Scientist: The target is a bacterial UspA domain-containing protein, and the starting binder is a nanobody. Each chain is numbered sequentially from its first residue.

Target sequence: MNISLILVPTDFSECALNSLNYAARLAEVYKAELILMHVVDTREAEHFSKFAKEPLEKVLERLNNQATQAFRRFLKEWPQRHLVKDTIVSAGTPFQEIALKARDFQVDLILMGGYGSRGKGGQIEEIFFGSTVEKVVRLLPCPVLCVPIGWPDEK

Starting nanobody sequence: QVQLQESGGGLVQAGGSLRLTCALSERIFFIDYLGWFRQPPGKEREFVASLIIYIGRTHYTDSVKGRFTISRDNAENTLYLQMNSLKTEDTAVYYCAAGSSTSPTEEEGYNYWGQGTQVTVSS

The predicted pose of the binder on its target:
Amino acid sequence: MNISLILVPTDFSECALNSLNYAARLAEVYKAELILMHVVDTREAEHFSKFAKEPLEKVLERLNNQATQAFRRFLKEWPQRHLVKDTIVSAGTPFQEIALKARDFQVDLILMGGYGSRGKGGQIEEIFFGSTVEKVVRLLPCPVLCVPIGWPDEK
Amino acid sequence: QVQLQESGGGLVQAGGSLRLTCALSERIFFIDYLGWFRQPPGKEREFVASLIIYIGRTHYTDSVKGRFTISRDNAENTLYLQMNSLKTEDTAVYYCAAGSSTSPTEEEGYNYWGQGTQVTVSS
Repeated sequence: MNISLILVPTDFSECALNSLNYAARLAEVYKAELILMHVVDTREAEHFSKFAKEPLEKVLERLNNQATQAFRRFLKEWPQRHLVKDTIVSAGTPFQEIALKARDFQVDLILMGGYGSRGKGGQIEEIFFGSTVEKVVRLLPCPVLCVPIGWPDEK
Repeated sequence: QVQLQESGGGLVQAGGSLRLTCALSERIFFIDYLGWFRQPPGKEREFVASLIIYIGRTHYTDSVKGRFTISRDNAENTLYLQMNSLKTEDTAVYYCAAGSSTSPTEEEGYNYWGQGTQVTVSS
């Protein structure tokens, strides 16, 4: 299997860090590059906009800046940062945006953790097995590797 | 409020070179593509070149391949268009643009536009 470019979606959770370390190991083995990605969920942003009575554009700008700073802080301290080709902050529906970027950038692999920043239900099936999510995953242009919590622990 | 600003246009003789610069505001968000378009006198605006930010892939219209080079400087937040071997047909107002669409060669894929800079190539 020839892997040159790996897309790694993250929500900046501890689970996402574990999956990113796994992605770094694969990148070393295949001499591949990583693109890290965060999706600002526009439905959540719209909810915050209505609740806080703040323009959606301002909410999106703030969320973009927060994600950008989170990437900067993380990469500053991460020993494997040299494997990262770039970081992406996108806005939309998470799986739709992930699939779109994977296709447009012709990534060879999408690598995801099984646990989100929300922590609730944090299992792989919650990320991939909702009816709408399941349909979007079937349209993915490349393999998806999902890393469960704690896998692999000490290897 | 100006979010993209072109500079470096001017008058140049055919066969000459010119480097266009586009300063990018930090207030443009969620972009995947940077591009250059041009509007020749009396014609519709047309695609010139584009760059996918994250992977560095470039696209060029056929008439400029081998003569023009799109590039960017992340540290300076600046997009460039190096134009060599200029022809009178290259005379146009040149626009920089940024977008997030899946169509990096079409205007509809670009959400942010500069004001344009005039390039005139004399024989």

Colleague: Every structure and every verdict on binding here comes from computation, not from a laboratory measurement.

Scientist: The first step is Phe29Ser, in the nanobody's first binding loop, CDR1. Is the variant predicted to bind better, worse, or the same as the starting design?

Colleague: Worse, by prediction, so the starting design remains the best design so far. The substitution trades a large aromatic side chain for a small polar one. Neither version is placed reliably against the target, though, so no contacts are available to explain the result.

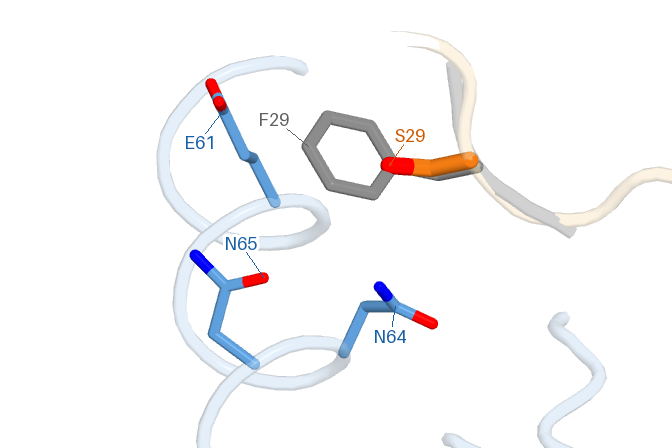
Close-up of the Phe29Ser substitution with target residues Glu61, Asn64 and Asn65; the old side chain is gray, the new one orange and the target blue. In every panel, a dashed line is a polar contact in that particular model; a bond that most other predictions lack is treated as absent in the text.

Scientist: The next step is Thr102Arg, in the third binding loop, CDR3. Should it be considered a downgrade in predicted binding?

Colleague: No, an upgrade, according to the predictions, and Arg102 is carried forward. With Thr102 the model has no trustworthy placement. With Arg102 it does, and the new side chain forms a salt bridge with the target's Glu97 and rests against the target's Leu100. A likely reason is charge: arginine is positive and Glu97 is negative, whereas threonine is neutral.

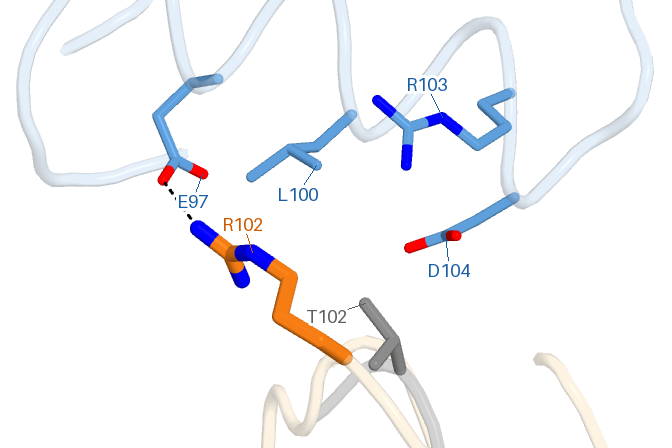
Close-up of the Thr102Arg substitution with target residues Glu97, Leu100, Arg103 and Asp104.

Scientist: On that design, the step is Tyr54Leu, in the second binding loop, CDR2. Does the variant lose predicted affinity for the target?

Colleague: Yes, some predicted affinity is lost, and Tyr54 stays. In the best design so far, Tyr54 lies against the target's Asp86 and Ile88, which sit on a strand, and against Phe105 at the end of a helix. With Leu54 the model no longer settles on a reliable placement. Losing those contacts would fit the lower ranking, but nothing shows why leucine fails to keep them.

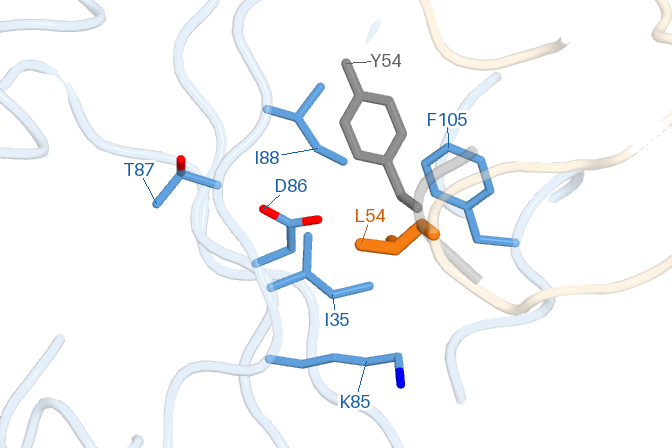
Close-up of the Tyr54Leu substitution with target residues Ile35, Lys85, Asp86, Thr87, Ile88 and Phe105.

Scientist: Now Asp32Tyr, back in CDR1. Does this substitution leave the predicted binding intact?

Colleague: No, the predictions say it impairs binding, so Asp32 is kept. Asp32 forms a salt bridge with the target's Lys101 and also touches Phe105. The tyrosine variant has no dependable placement. The probable cost is the negative charge, since tyrosine cannot pair with Lys101 in the same way.

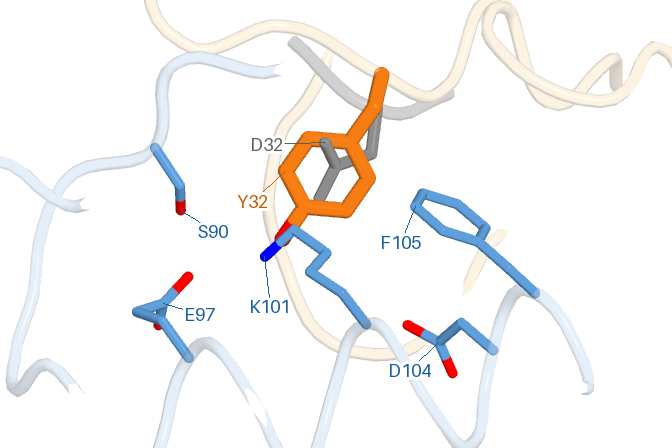
Close-up of the Asp32Tyr substitution with target residues Ser90, Glu97, Lys101, Asp104 and Phe105.

Scientist: The next step returns to position 29 with Phe29Leu. Is it an upgrade in predicted binding?

Colleague: No, more of a sidegrade: the two are predicted to be about equal, and Phe29 stays. Both side chains sit against the same two residues on a target helix, Glu61 and Asn64. Leucine is still sizable and nonpolar, which may be enough here without an aromatic ring.

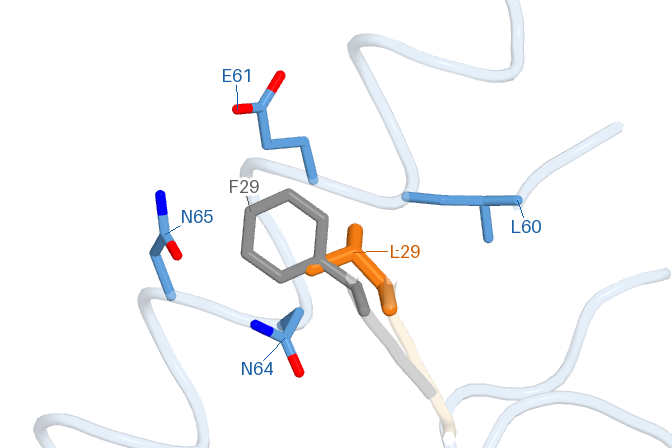
Close-up of the Phe29Leu substitution with target residues Leu60, Glu61, Asn64 and Asn65.

Scientist: This step pairs two substitutions, Phe29Asn in CDR1 and Tyr54Arg in CDR2. Is the double variant predicted to be better, worse, or the same as the best design so far?

Colleague: Far worse, as modelled, and neither substitution is kept. Phe29 had rested on Glu61 and Asn64, and Tyr54 on Asp86, Ile88 and Phe105. The variant has no reliable placement, so both sets of contacts drop out. Asparagine, like serine before it, is small and polar, which may suit position 29 poorly. The pair was tested together, however, so the loss cannot be assigned to either change.

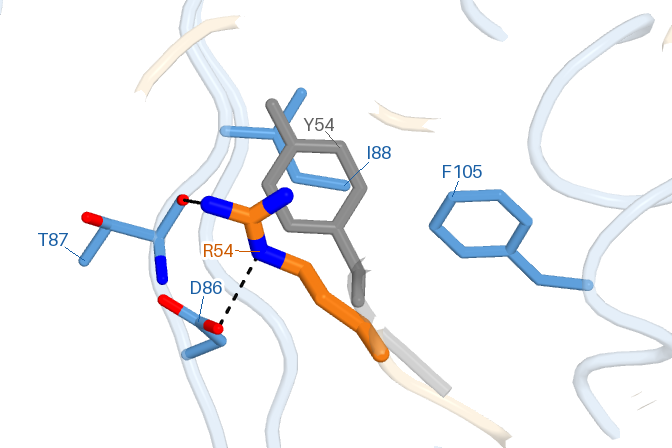
Close-up of the Tyr54Arg substitution with target residues Asp86, Thr87, Ile88 and Phe105.

Scientist: The same two positions change again, this time to Phe29Tyr and Tyr54Ile. Should this variant be considered a downgrade in predicted binding?

Colleague: No, essentially a lateral move in the predictions, and the best design so far is unchanged. Tyr29 keeps the contacts with Glu61 and Asn64 and adds a hydrogen bond to Glu61. Ile54 keeps Asp86, Ile88 and Phe105 and also reaches the target's Ile35. These additions bring no predicted gain overall. One reading is that position 54 accepts some nonpolar side chains, although leucine ranked lower there.

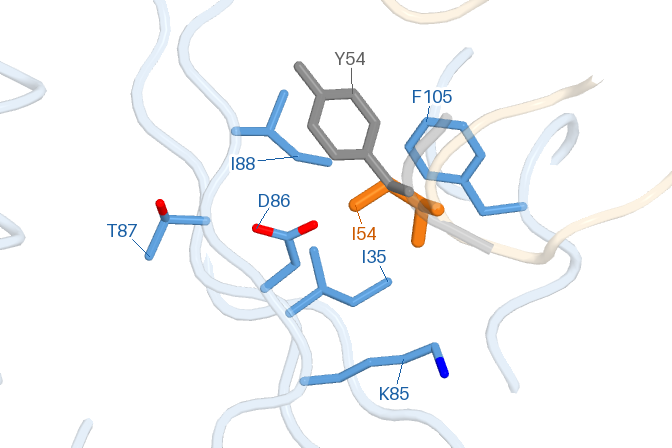
Close-up of the Tyr54Ile substitution with target residues Ile35, Lys85, Asp86, Thr87, Ile88 and Phe105.

Scientist: Two neighbors in CDR2 change next, Tyr54Phe and Ile55Phe. Does this variant lose predicted affinity?

Colleague: Yes, and the predicted loss is large, so Tyr54 and Ile55 both stay. Before the change, Tyr54 touches Asp86, Ile88 and Phe105, while Ile55 leans on Phe105. Afterward the model offers no placement it can stand behind. Phenylalanine is bulkier than isoleucine, so crowding at position 55 is possible, but the paired test cannot separate that from the change at 54.

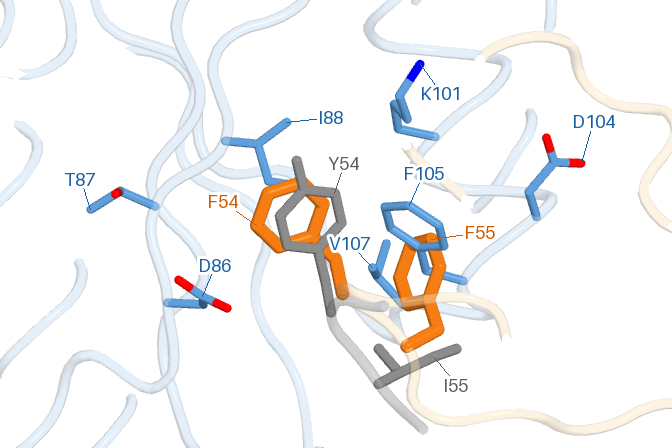
Close-up of the Tyr54Phe and Ile55Phe substitutions, with the variant laid onto the earlier design's pose and target residues Asp86, Thr87, Ile88, Lys101, Asp104, Phe105 and Val107 drawn.

Scientist: The step after that is Ile52Leu, also in CDR2. Does it leave predicted binding intact?

Colleague: Yes, essentially untouched by the model's account, and Ile52 is retained. Either side chain lies against the target's Phe105. Isoleucine and leucine are equal in size and both nonpolar, which probably explains the tie.

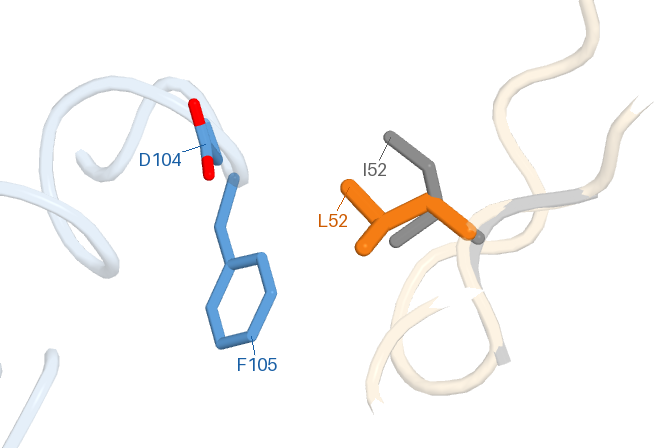
Close-up of the Ile52Leu substitution with target residues Asp104 and Phe105.

Scientist: Position 54 comes up once more, with Tyr54His. Is it an upgrade in predicted binding?

Colleague: Yes, a predicted upgrade, and His54 is carried forward. It keeps all of tyrosine's contacts, with Asp86, Ile88 and Phe105, and gains a hydrogen bond to Asp86. Histidine's polar ring plausibly suits a spot that has an acidic residue beside nonpolar ones.

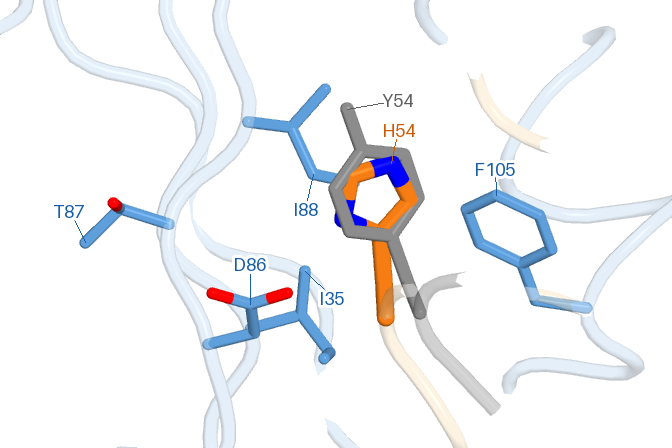
Close-up of the Tyr54His substitution with target residues Ile35, Asp86, Thr87, Ile88 and Phe105.

Scientist: With His54 in place, the step combines Phe30Met in CDR1 with Ile55Val in CDR2. Is the result predicted to be better, worse, or the same?

Colleague: Better, on the predictions, and both Met30 and Val55 are carried forward. Phe30 touches the target's Leu60, Asn64, Val89, Ser90 and Ala91. Met30 keeps all of these except Leu60 and picks up Val40. Val55 holds the same neighbors as Ile55, Lys85 and Phe105. Elsewhere, Tyr33 and Ile52 now reach Asp104, while Asp32 gives up its contact with Phe105. These shifts are small and do not clearly explain the gain, nor do they show which substitution matters more.

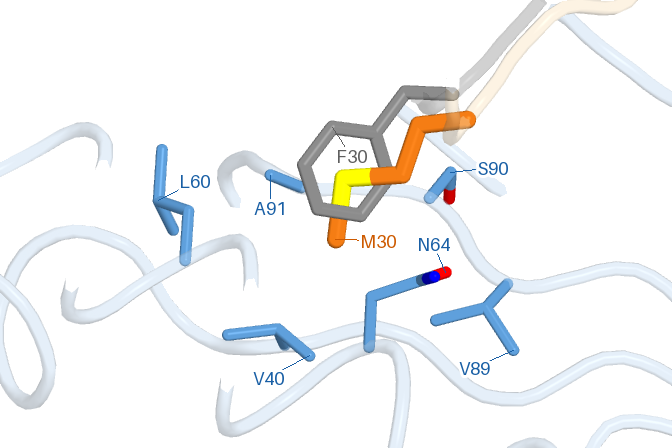
Close-up of the Phe30Met substitution with target residues Val40, Leu60, Asn64, Val89, Ser90 and Ala91.

Scientist: Two adjacent CDR1 residues change next, Phe29Val and Met30Leu. Should this variant be considered a downgrade in predicted binding?

Colleague: Yes, a downgrade, and a large one as predicted, so Phe29 and Met30 stay. Phe29 now spans Glu57, Leu60, Glu61 and Asn64 on the target helix, but Val29 keeps only Asn64. Leu30 retains Asn64, Val89 and Ser90 while losing Val40 and Ala91. Valine is probably too small to cover what phenylalanine covers, though the share owed to each substitution remains unknown.

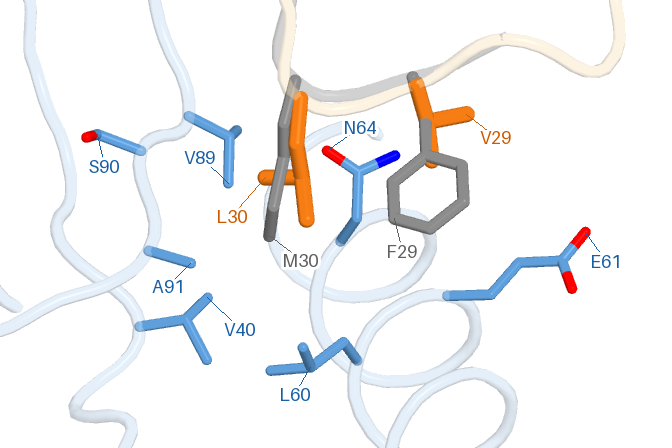
Close-up of the Met30Leu and Phe29Val substitutions with target residues Val40, Leu60, Glu61, Asn64, Val89, Ser90 and Ala91.

Scientist: In CDR3, the step is Ser100Gly. Does this variant lose predicted affinity?

Colleague: No, it gains affinity in the predictions, and Gly100 is carried forward. The only listed contact is the same before and after: a hydrogen bond from the nanobody's own backbone at position 100 to the target's Lys101. The contacts therefore leave the improvement unexplained.

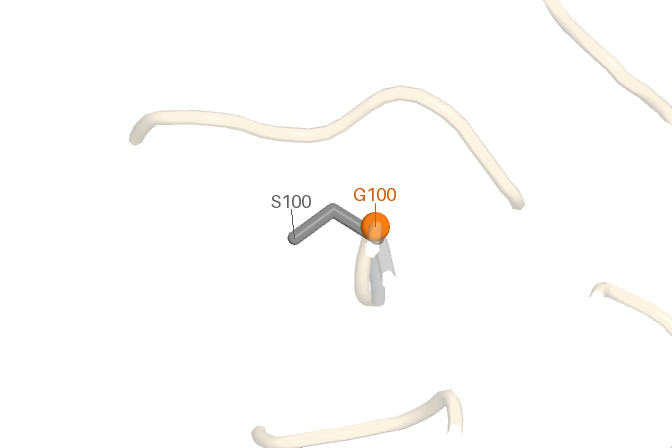
Close-up of the Ser100Gly substitution, where no target residue is close enough to be drawn.

Scientist: Next come Tyr33Arg in CDR1 and Arg57Lys in CDR2, made together. Do they leave predicted binding intact?

Colleague: No, they impair it badly in the model, and Tyr33 and Arg57 are kept. Tyr33 touches Asp104 and hydrogen-bonds to it. Arg33 forms a salt bridge with Asp104 but also sits near Lys101, another positive charge, and that repulsion may offset the benefit. Arg57 hydrogen-bonds to the backbone of Phe105 and to Gln106; Lys57 keeps only the Gln106 bond. The two effects cannot be separated.

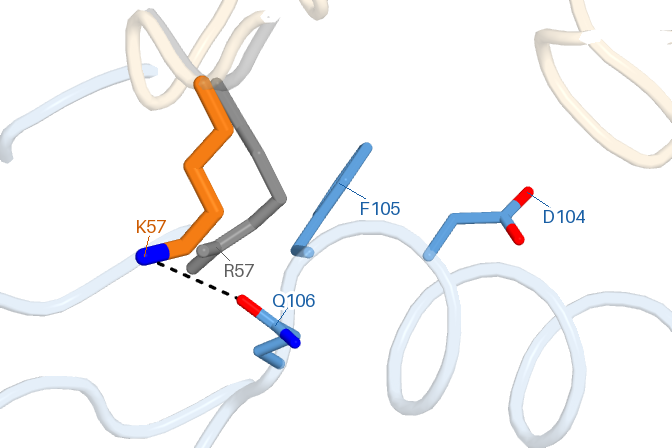
Close-up of the Arg57Lys substitution with target residues Asp104, Phe105 and Gln106.

Scientist: And Asp32Pro, in CDR1: is it an upgrade in predicted binding?

Colleague: No, a downgrade, and by a wide predicted margin, so Asp32 stays. The salt bridge to Lys101 disappears, and Pro32 touches Ile88 and Phe105 instead. The whole pose also shifts, and Phe29 loses Glu57, Leu60 and Glu61. Proline carries no charge to pair with Lys101, which matches the poor showing of tyrosine here.

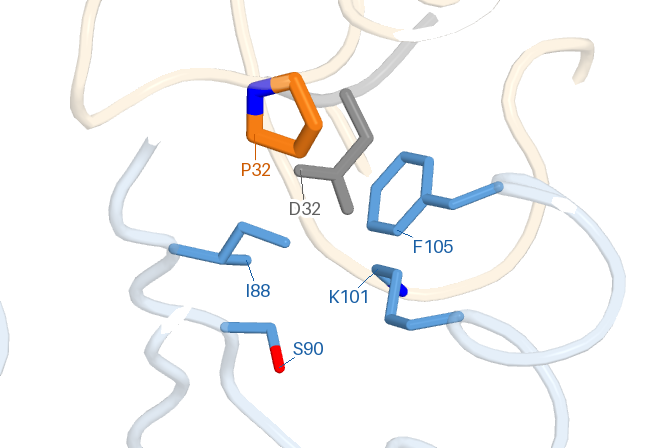
Close-up of the Asp32Pro substitution with target residues Ile88, Ser90, Lys101 and Phe105.

Scientist: Which design stands as the overall best?

Colleague: The one carrying Met30, His54, Val55, Gly100 and Arg102. It is predicted to be far better than the start, with moderate confidence in its interface.

Final nanobody sequence: QVQLQESGGGLVQAGGSLRLTCALSERIFMIDYLGWFRQPPGKEREFVASLIIHVGRTHYTDSVKGRFTISRDNAENTLYLQMNSLKTEDTAVYYCAAGGSRSPTEEEGYNYWGQGTQVTVSS

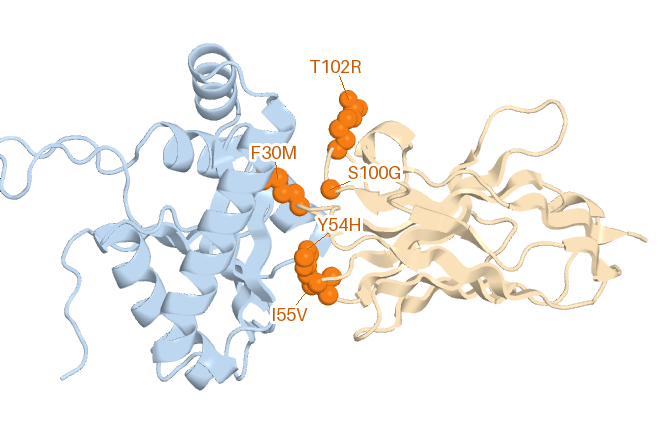
The whole final complex, with the target in pale blue, the binder in pale orange, and the side chains that differ from the start as orange spheres.

Scientist: What does this target want from a binder?

Colleague: The predictions favor a nonpolar patch ringed by well-matched charges. At position 29, a large side chain such as phenylalanine or leucine covers the helix around Glu61 and Asn64. Serine ranks lower, and asparagine and valine appear only in failing pairs. Met30 sits well near Val89 and Ala91, though its gain came alongside Val55.

Asp32 should stay negative to face Lys101, since both replacements hurt. At position 54, histidine is favored for reaching Asp86 while still touching Ile88 and Phe105. Near Phe105, position 52 takes isoleucine or leucine equally well, and position 55 seems to prefer a modest side chain over phenylalanine, with the doubt that paired tests leave.

Tyr33 and Arg57 look worth keeping for Asp104, Phe105 and Gln106, though they were only tested together. Arg102 helps when introduced, apparently through Glu97, yet in the final model its listed contact is a backbone hydrogen bond to the target's Arg103. Gly100 is favored without a clear reason. The things to avoid are losing the negative charge opposite Lys101, adding positive charge beside it, and shrinking position 29.